Reading side chain changes in a minibinder for ScpB

A tryptophan, the only one in the target chain, lies among the helices and loops that form the binding site on ScpB, a subunit of the archaeal SMC-Scp complex.

Target sequence: MNSERIIEAELFSAAKPVTVTDLQTASGLDARTIRSALKKLMDEYNESERAIEIAKMGPRYAMQVKKDFSKEAGRLANLKIPKDVLKTASLIAYYQPVLQSKMFDLIGNRIYDDVKELIDLGLVKAKPKRKSVELTTTKKFIETFGIDARSRGDVKAWLEERITKMTGKAPR

Starting minibinder, 68 residues: SDNLTKEEFTEQAEELIKLALKKLEPIKDTYTKDELLDIGFDIAEEYGDNPRVIRQVLMFLTEKILVN

Predicted starting complex, target first:
């Protein structure tokens, strides 16, 4: 296994930008060998048509997505919404505006963790109302689910119309 | 944003909904609503190509199965 492949693997595995000294500690290679490998890897990746580059940030190096593709990579990172969270989001979209206490009556204790995740994802917002919080979907939710609706009130109407069209039955 | 026109998006969503509902119909009385929905999610993720289309179909299935 040559030094370039070793350094490539370490850059891929690194959680944050690394120095030559960090790479020495991980690989056991000397600094001259590491600097030569980094130069060859940078030439190979940065001049390719690939979406990946090796960036130098002062004394640190990172393998990362080229800026032209960072938006696409971000989309993939946002696709992995757990099924239970998706079900909860779908119910909120249908019943909104809805109290979190009312959602508890529908789905139990999981509402608290699911709402926290949905707020963290920017898909749901909560505002204080009476002794609970009121839940609504955001503009990001509409874009994320490809809904043809301009306001959160339209989301329910859109869903009801779609169910009628696709099943021949009005929603209950 | 992805490259689908509004019409292409709608067609893909409708076809995926039709496919999922067709596959679920024979087993709808065999499983609980939650189980049926999980199977529907697996079908939509298996046969769908566009992530936004898949998410819309999952939302439709949730409402159809759990609410209606």
């Amino acid at each position: 296994m040559n030094s370039e492949r070793i350094i490539e693997a370490e850059l891929f595995s690194a959680a944050k930008p690394v120095t030559v000294t960090d790479l020495q500690t991980a690989s056991g290679l000397d600094a001259r060998t590491i600097r030569s490998a980094l130069k060859k890897l940078m030439d190979e990746y940065n001049e390719s048509e690939r979406a990946i580059e090796i960036a130098k940030m002062g004394p640190r190096y990172a393998m990362q997505v080229k800026k032209d593709f960072s938006k696409e990579a971000g989309r993939l990172a946002n696709l992995k919404i757990p099924k239970d969270v998706l079900k909860t989001a779908s119910l909120i979209a249908y019943y909104q505006p809805v109290l979190q206490s009312k959602m508890f009556d529908l789905i139990g204790n999981r509402i608290y963790d699911d709402v926290k995740e949905l707020i963290d994802l920017g898909l749901v917002k909560a505002k204080p109302k009476r002794k609970s919080v009121e839940l609504t979907t955001t503009k990001k939710f509409i874009e994320t689910f490809g809904i043809d609706a301009r306001s959160r009130g339209d989301v329910k109407a859109w869903l009801e119309e779609r169910i009628t069209k696709m099943t021949g039955k009005a929603p209950r | 944003s992805d490259n689908l026109t509004k019409e292409e998006f709608t067609e893909q969503a409708e076809e995926l909904i039709k496919l999922a509902l067709k596959k679920l119909e024979p087993i709808k009385d065999t499983y609980t609503k939650d189980e049926l929905l999980d199977i529907g999610f697996d079908i939509a993720e298996e046969y769908g190509d566009n992530p936004r289309v898949i998410r819309q179909v999952l939302m439709f299935l949730t409402e159809k199965i759990l609410v209606n």

All structures and effects described here came from computational prediction, and none was confirmed by experiment. Each mutant was made from the best design so far, the incumbent, and compared with it. Residues numbered up to 68 below belong to the binder, and all higher numbers belong to the target.

R52F, in helix 3, was predicted to be deleterious. Arg52 had formed a hydrogen bond to the target backbone at Glu143, which a phenyl ring cannot do. That loss may have mattered, although the mutant could not be placed reliably enough to read its contacts.

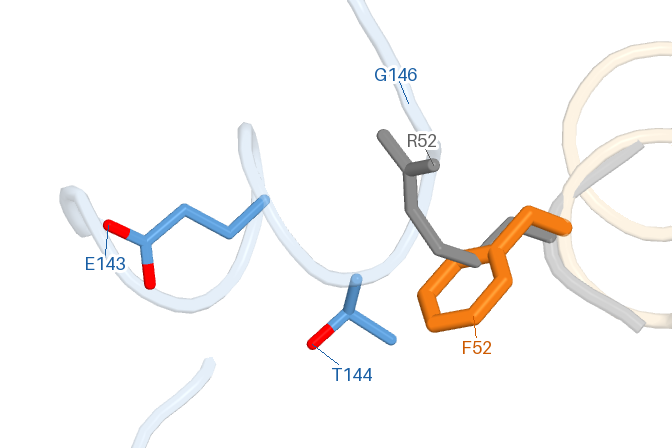
R52F with target Glu143, Thr144 and Gly146, showing the old side chain in gray, the new one in orange and target residues in blue. Each close-up shows one of several predicted models, with close polar atoms joined by dashes; some don't hold up in repeat predictions, and the text doesn't count them.

With A13Y, in helix 1, the modelled interface deteriorated sharply. Ala13 had only grazed the target's Arg162, and the tyrosine mutant had no dependable bound structure. The position probably lacked room for a large ring.

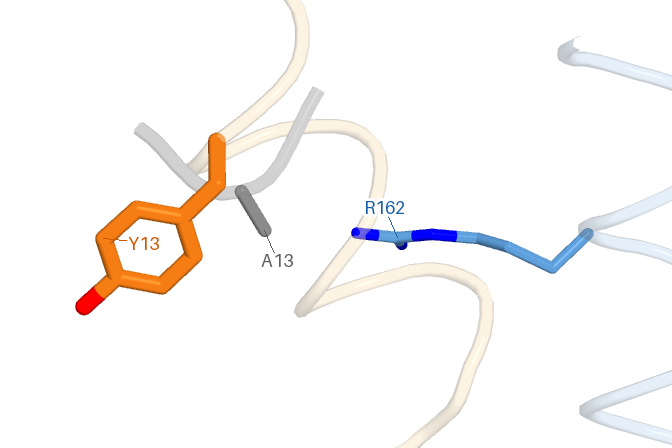
A13Y laid onto the earlier design's pose, beside target Arg162.

L58F, in helix 3, was predicted to be neutral. Phenylalanine rested against the target's Leu86, which leucine had hardly reached, and new contacts appeared elsewhere, including salt bridges from Glu14 to Arg162 and from Glu45 to Lys83. These additions brought no clear advantage, so the starting design remained the incumbent.

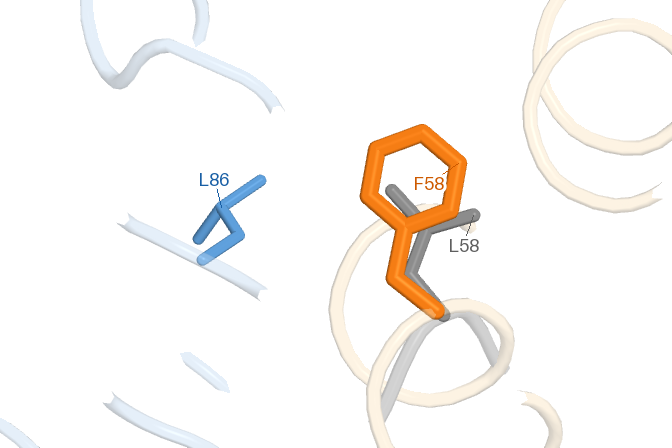
L58F beside target Leu86.

The F60W mutant was expected to be a weaker binder. Phe60, in helix 3, had lain against the target's Arg162, Ile163 and Met166, whereas tryptophan left the binding arrangement uncertain. Both residues are aromatic, but the larger indole may have been a poor fit to this helical surface.

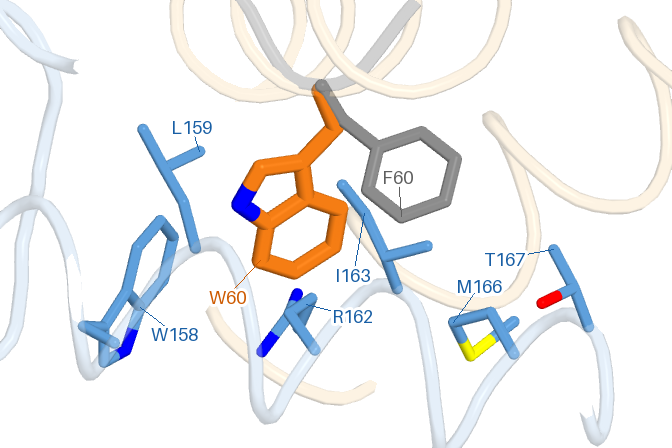
F60W laid onto the earlier design's pose, with target Trp158, Arg162, Ile163 and Met166.

I17F improved the modelled interface and became the incumbent. From helix 1, Ile17 had touched the target's Met166; phenylalanine kept that contact and extended to Thr167. Phe60 also gained packing against Trp158 and Leu159, while Gln56 left Trp158, and both the Glu14 salt bridge to Lys165 and the Arg52 hydrogen bond disappeared. Aromatic rings pair well with methionine, and broader nonpolar contact plausibly outweighed the losses.

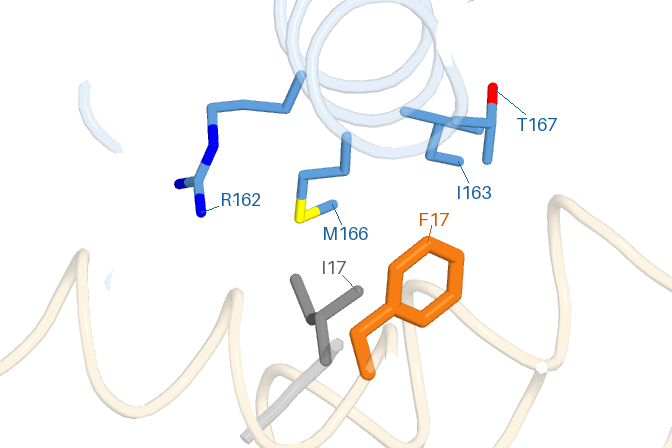
I17F with target Arg162, Ile163, Met166 and Thr167.

F41D made the modelled interaction much weaker. Phe41, in helix 2, had leaned on the target's Lys83 and Lys87, and no trustworthy complex emerged with aspartate. An acid might seem a natural partner for lysines, but their long hydrocarbon stems also offer a packing surface, which the ring probably used.

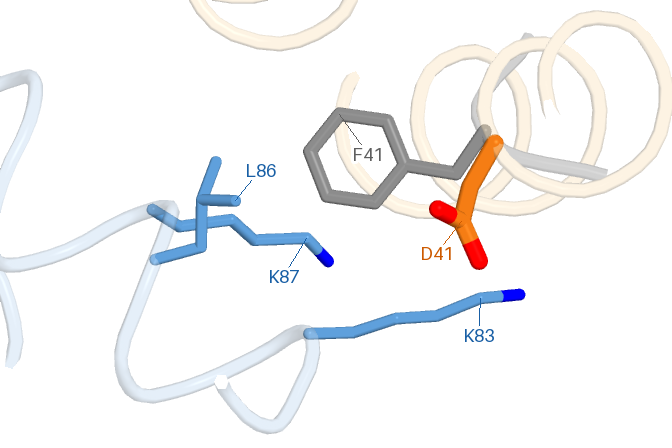
F41D laid onto the earlier design's pose, with target Lys83, Leu86 and Lys87.

The D42L mutant was predicted to bind far more weakly. Asp42, in helix 2, had formed a salt bridge with the target's Lys83, which leucine merely brushed. Renewed packing of Gln56 on Trp158 did not compensate. The same lysine thus appeared to favor a ring at binder position 41 and a negative charge at 42.

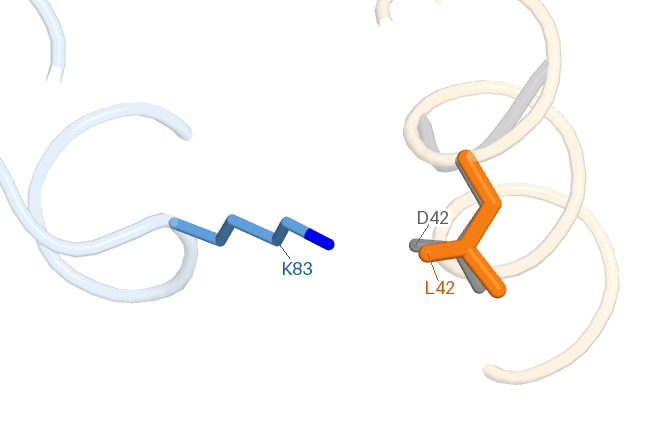
D42L beside target Lys83, with the old binder laid onto the new pose.

With R55M, in helix 3, the modelled interface deteriorated. Arg55 had hydrogen bonded to the target backbone at Leu79 and Thr144 while lying against Thr144 and Phe145. Methionine contacted Leu86 and Phe145, and the binder shifted, gaining contacts along helix 1 but separating Phe41 from Lys87. Arginine's polar tip had probably helped hold the binder in place.

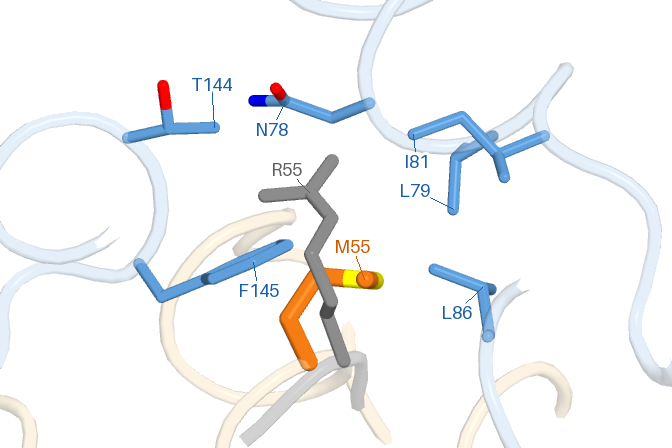
R55M with target Leu79, Leu86, Thr144 and Phe145.

T62S weakened the modelled interaction. Thr62, in helix 3, had nestled against the target's Lys87, Ser90 and Leu91, whereas serine only skimmed that helix. Asp34 gained bonds to Lys87, but Met59 traded Ile147 and Leu159 for Ser90. Since serine retains the hydroxyl, threonine's methyl group was the likely source of the difference.

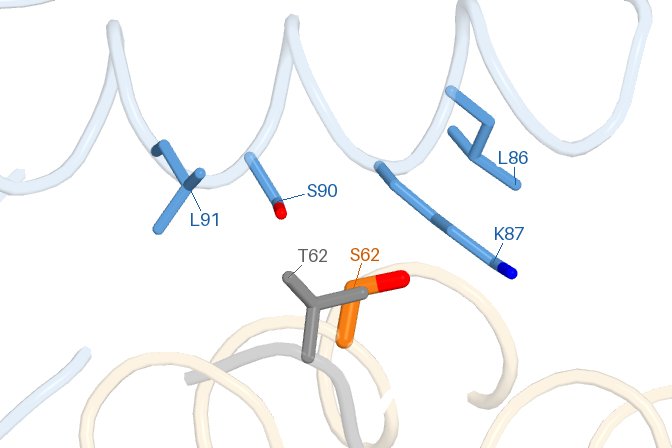
T62S with target Leu86, Lys87, Ser90 and Leu91.

A13S was predicted to be beneficial, and it joined I17F in the incumbent. Like alanine, serine made only glancing contact with the target's Arg162, but the binder backbone at Thr10 gained a hydrogen bond to that arginine. The benefit may therefore have been indirect, with a small polar residue allowing an arrangement that bulky tyrosine could not.

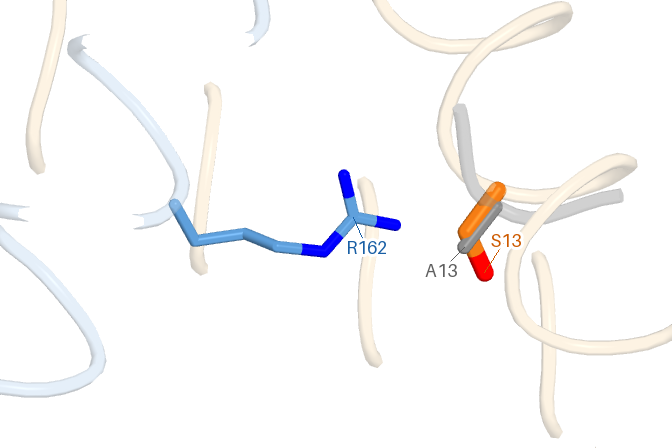
A13S beside target Arg162.

R55L was predicted to be strongly deleterious. Leucine packed against the target's Leu86, Phe141 and Phe145 but could not replace arginine's hydrogen bond to the Thr144 backbone. The binder shifted, pulling Phe17 off Thr167, Met59 off Phe145 and Thr62 off Lys87. As with methionine, local hydrophobic contact seemed a poor exchange for a polar anchor.

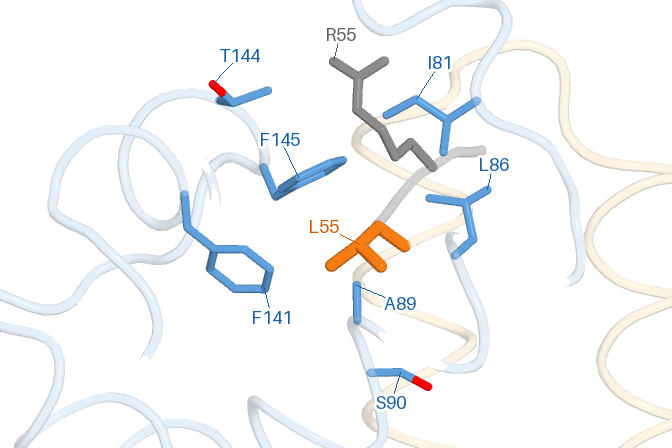
R55L with target Leu86, Phe141, Thr144 and Phe145.

The Q56N mutant was expected to be a weaker binder. At this helix 3 position, both amides hydrogen bonded to the target backbone at Phe145 and Gly146. The losses lay elsewhere: Thr10 with Arg162, Leu58 with Leu86, and Glu63 with Ser90. Reaching the same loop with a shorter side chain may have compromised the surrounding fit.

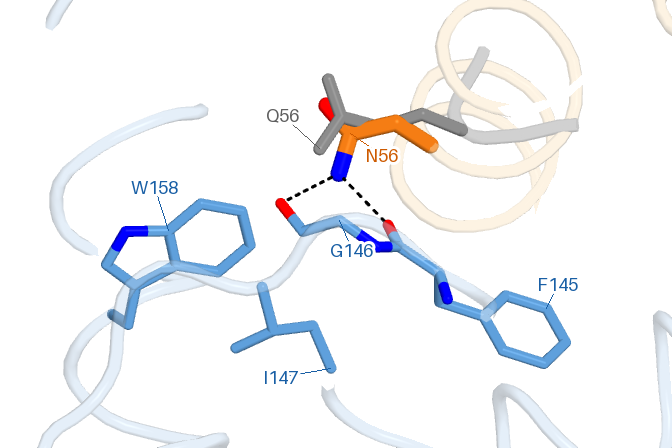
Q56N with target Phe145, Gly146, Ile147 and Trp158.

K64I, near the end of helix 3, caused the modelled interface to deteriorate severely. Lys64 had rested against the target's Thr167, and the isoleucine mutant could not be positioned with any certainty. Isoleucine both removes a charge and branches close to the backbone, so either could have been responsible.

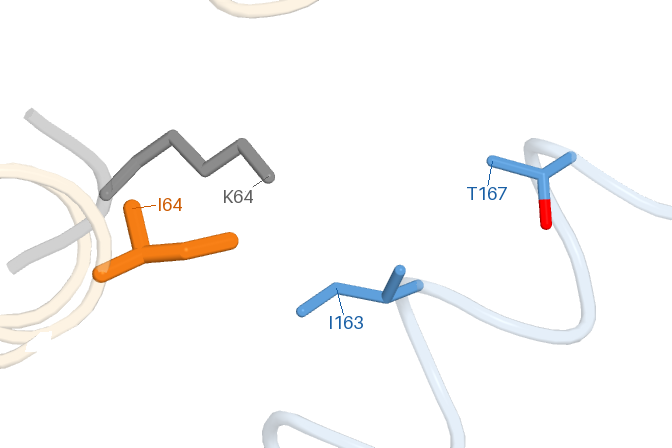
K64I with target Ile163 and Thr167.

The K64L mutant was predicted to bind much more weakly, again without a reliable complex. Leucine suits helices well, so branching near the backbone could not explain both results. Lysine's charge or flexible length seemed more relevant, although its contact with Thr167 did not account for such large effects.

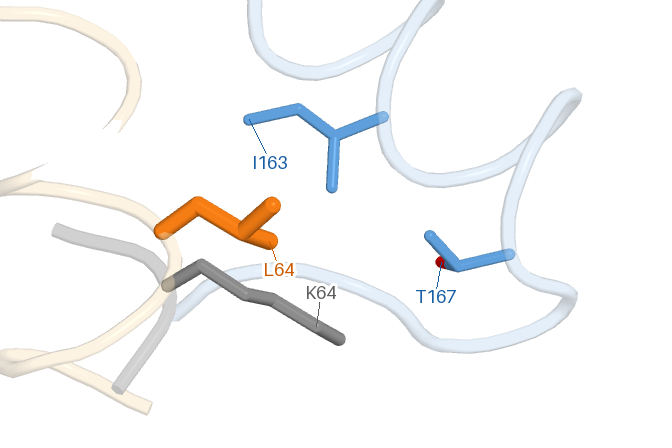
K64L with target Ile163 and Thr167.

With E14F, in helix 1, the modelled interaction got far weaker. In the incumbent, Glu14 had formed a salt bridge with the target's Arg162 and touched Met166. Phenylalanine contacted both but gave up the charge pairing, while Thr10 lost its bond to Arg162 and Lys18 left Met166. A ring had suited position 17, but here the nearby arginine apparently favored an acid.

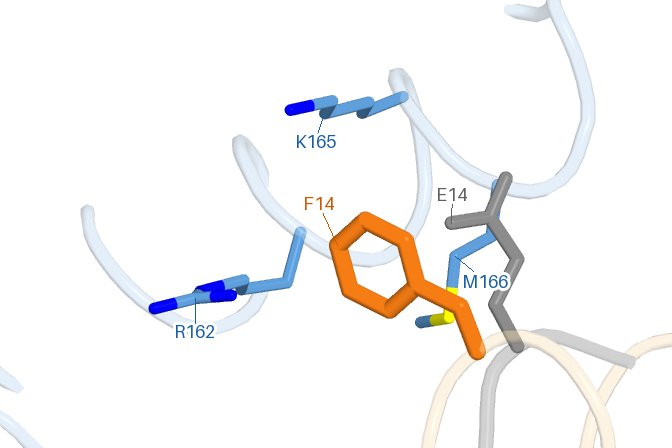
E14F with target Arg162, Lys165 and Met166.

The E63I mutant was predicted to bind far more tightly and became the incumbent. Glu63, in helix 3, had sat against the target's Ser90, Tyr94, Leu159 and Ile163 with no salt bridge. Isoleucine kept those neighbours and added Pro171, while Met59 gained Ser90 and Val67 gained Tyr95 and Arg172. Burying an unpaired charge is costly, so a hydrocarbon side chain probably suited this largely nonpolar pocket much better.

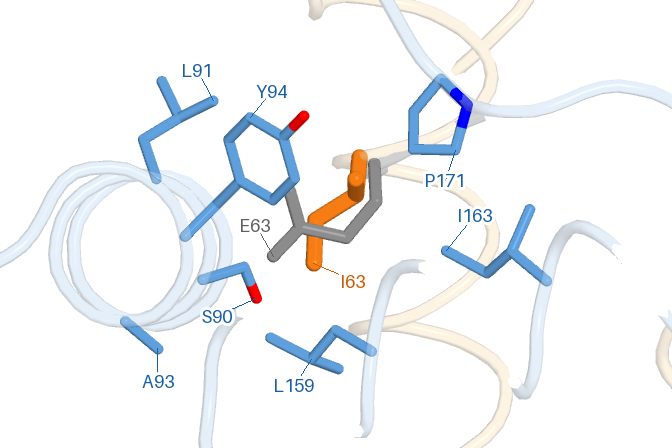
E63I with target Ser90, Tyr94, Leu159, Ile163 and Pro171.

V67F, in the loop after helix 3, was predicted to be deleterious. Valine had fitted among the target's Tyr94, Tyr95, Pro171 and Arg172. Phenylalanine kept the tyrosines, reached Leu91 and hydrogen bonded through its backbone to Arg172, but it lost the packing on Pro171 and Arg172, and Ile63 left Ser90. The compact valine seemed the better match, and it stayed.

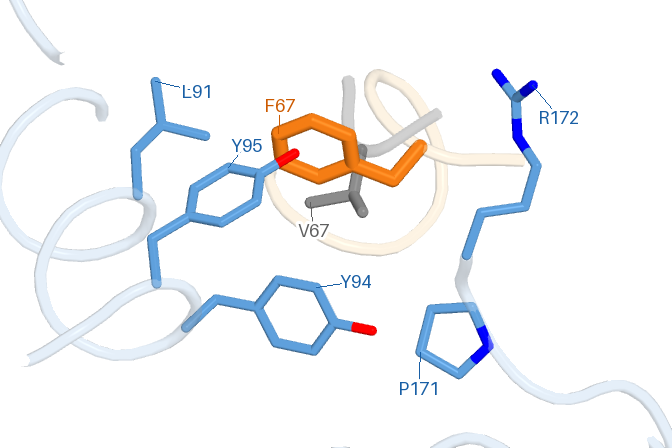
V67F with target Leu91, Tyr94, Tyr95, Pro171 and Arg172.

The best design overall was A13S+I17F+E63I. It was expected to be a much stronger binder than the starting design, and its interface was predicted with confidence.

Final sequence: SDNLTKEEFTEQSEELFKLALKKLEPIKDTYTKDELLDIGFDIAEEYGDNPRVIRQVLMFLTIKILVN

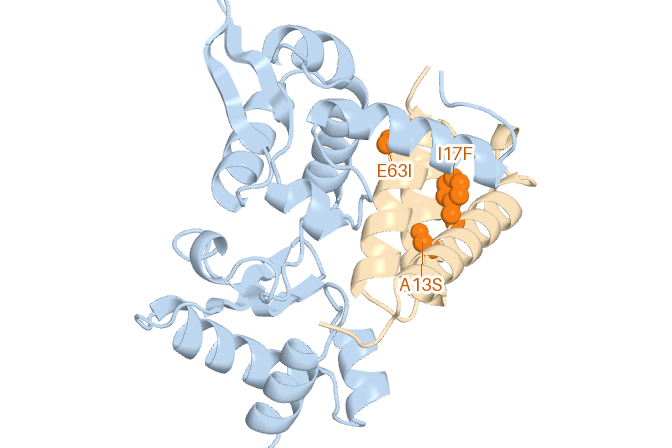
The whole final complex, with the target in pale blue, the binder in pale orange and the side chains of A13S+I17F+E63I as orange spheres.

Taken together, the predictions favored a binder whose helix 3 presented a closely fitted, mostly nonpolar face. Met59 lay against the target's Phe141, Phe145 and Ile147, Phe60 against the helix bearing Trp158, and Thr62 against Lys87, Ser90 and Leu91. Isoleucine at 63 and a compact valine at 67 covered the region around Tyr94 and Pro171. From helix 1, an aromatic ring at 17 extended the interface over Met166 and Thr167, and a small serine was preferred at 13. Helix 2 contributed the Phe41 ring against Lys83 and Lys87.

Around that face, the predictions favored keeping polar residues: Arg55 and Gln56 for the target backbone from Thr144 to Gly146, Arg52 and Lys64 for less clear reasons, and acids at 14 and 42, although their salt bridges were absent from the final model. The changes to avoid were hydrophobic replacements for those charged residues, large rings at 13 and 67, a bigger ring at 60, an acid at 41, and smaller side chains at 56 and 62.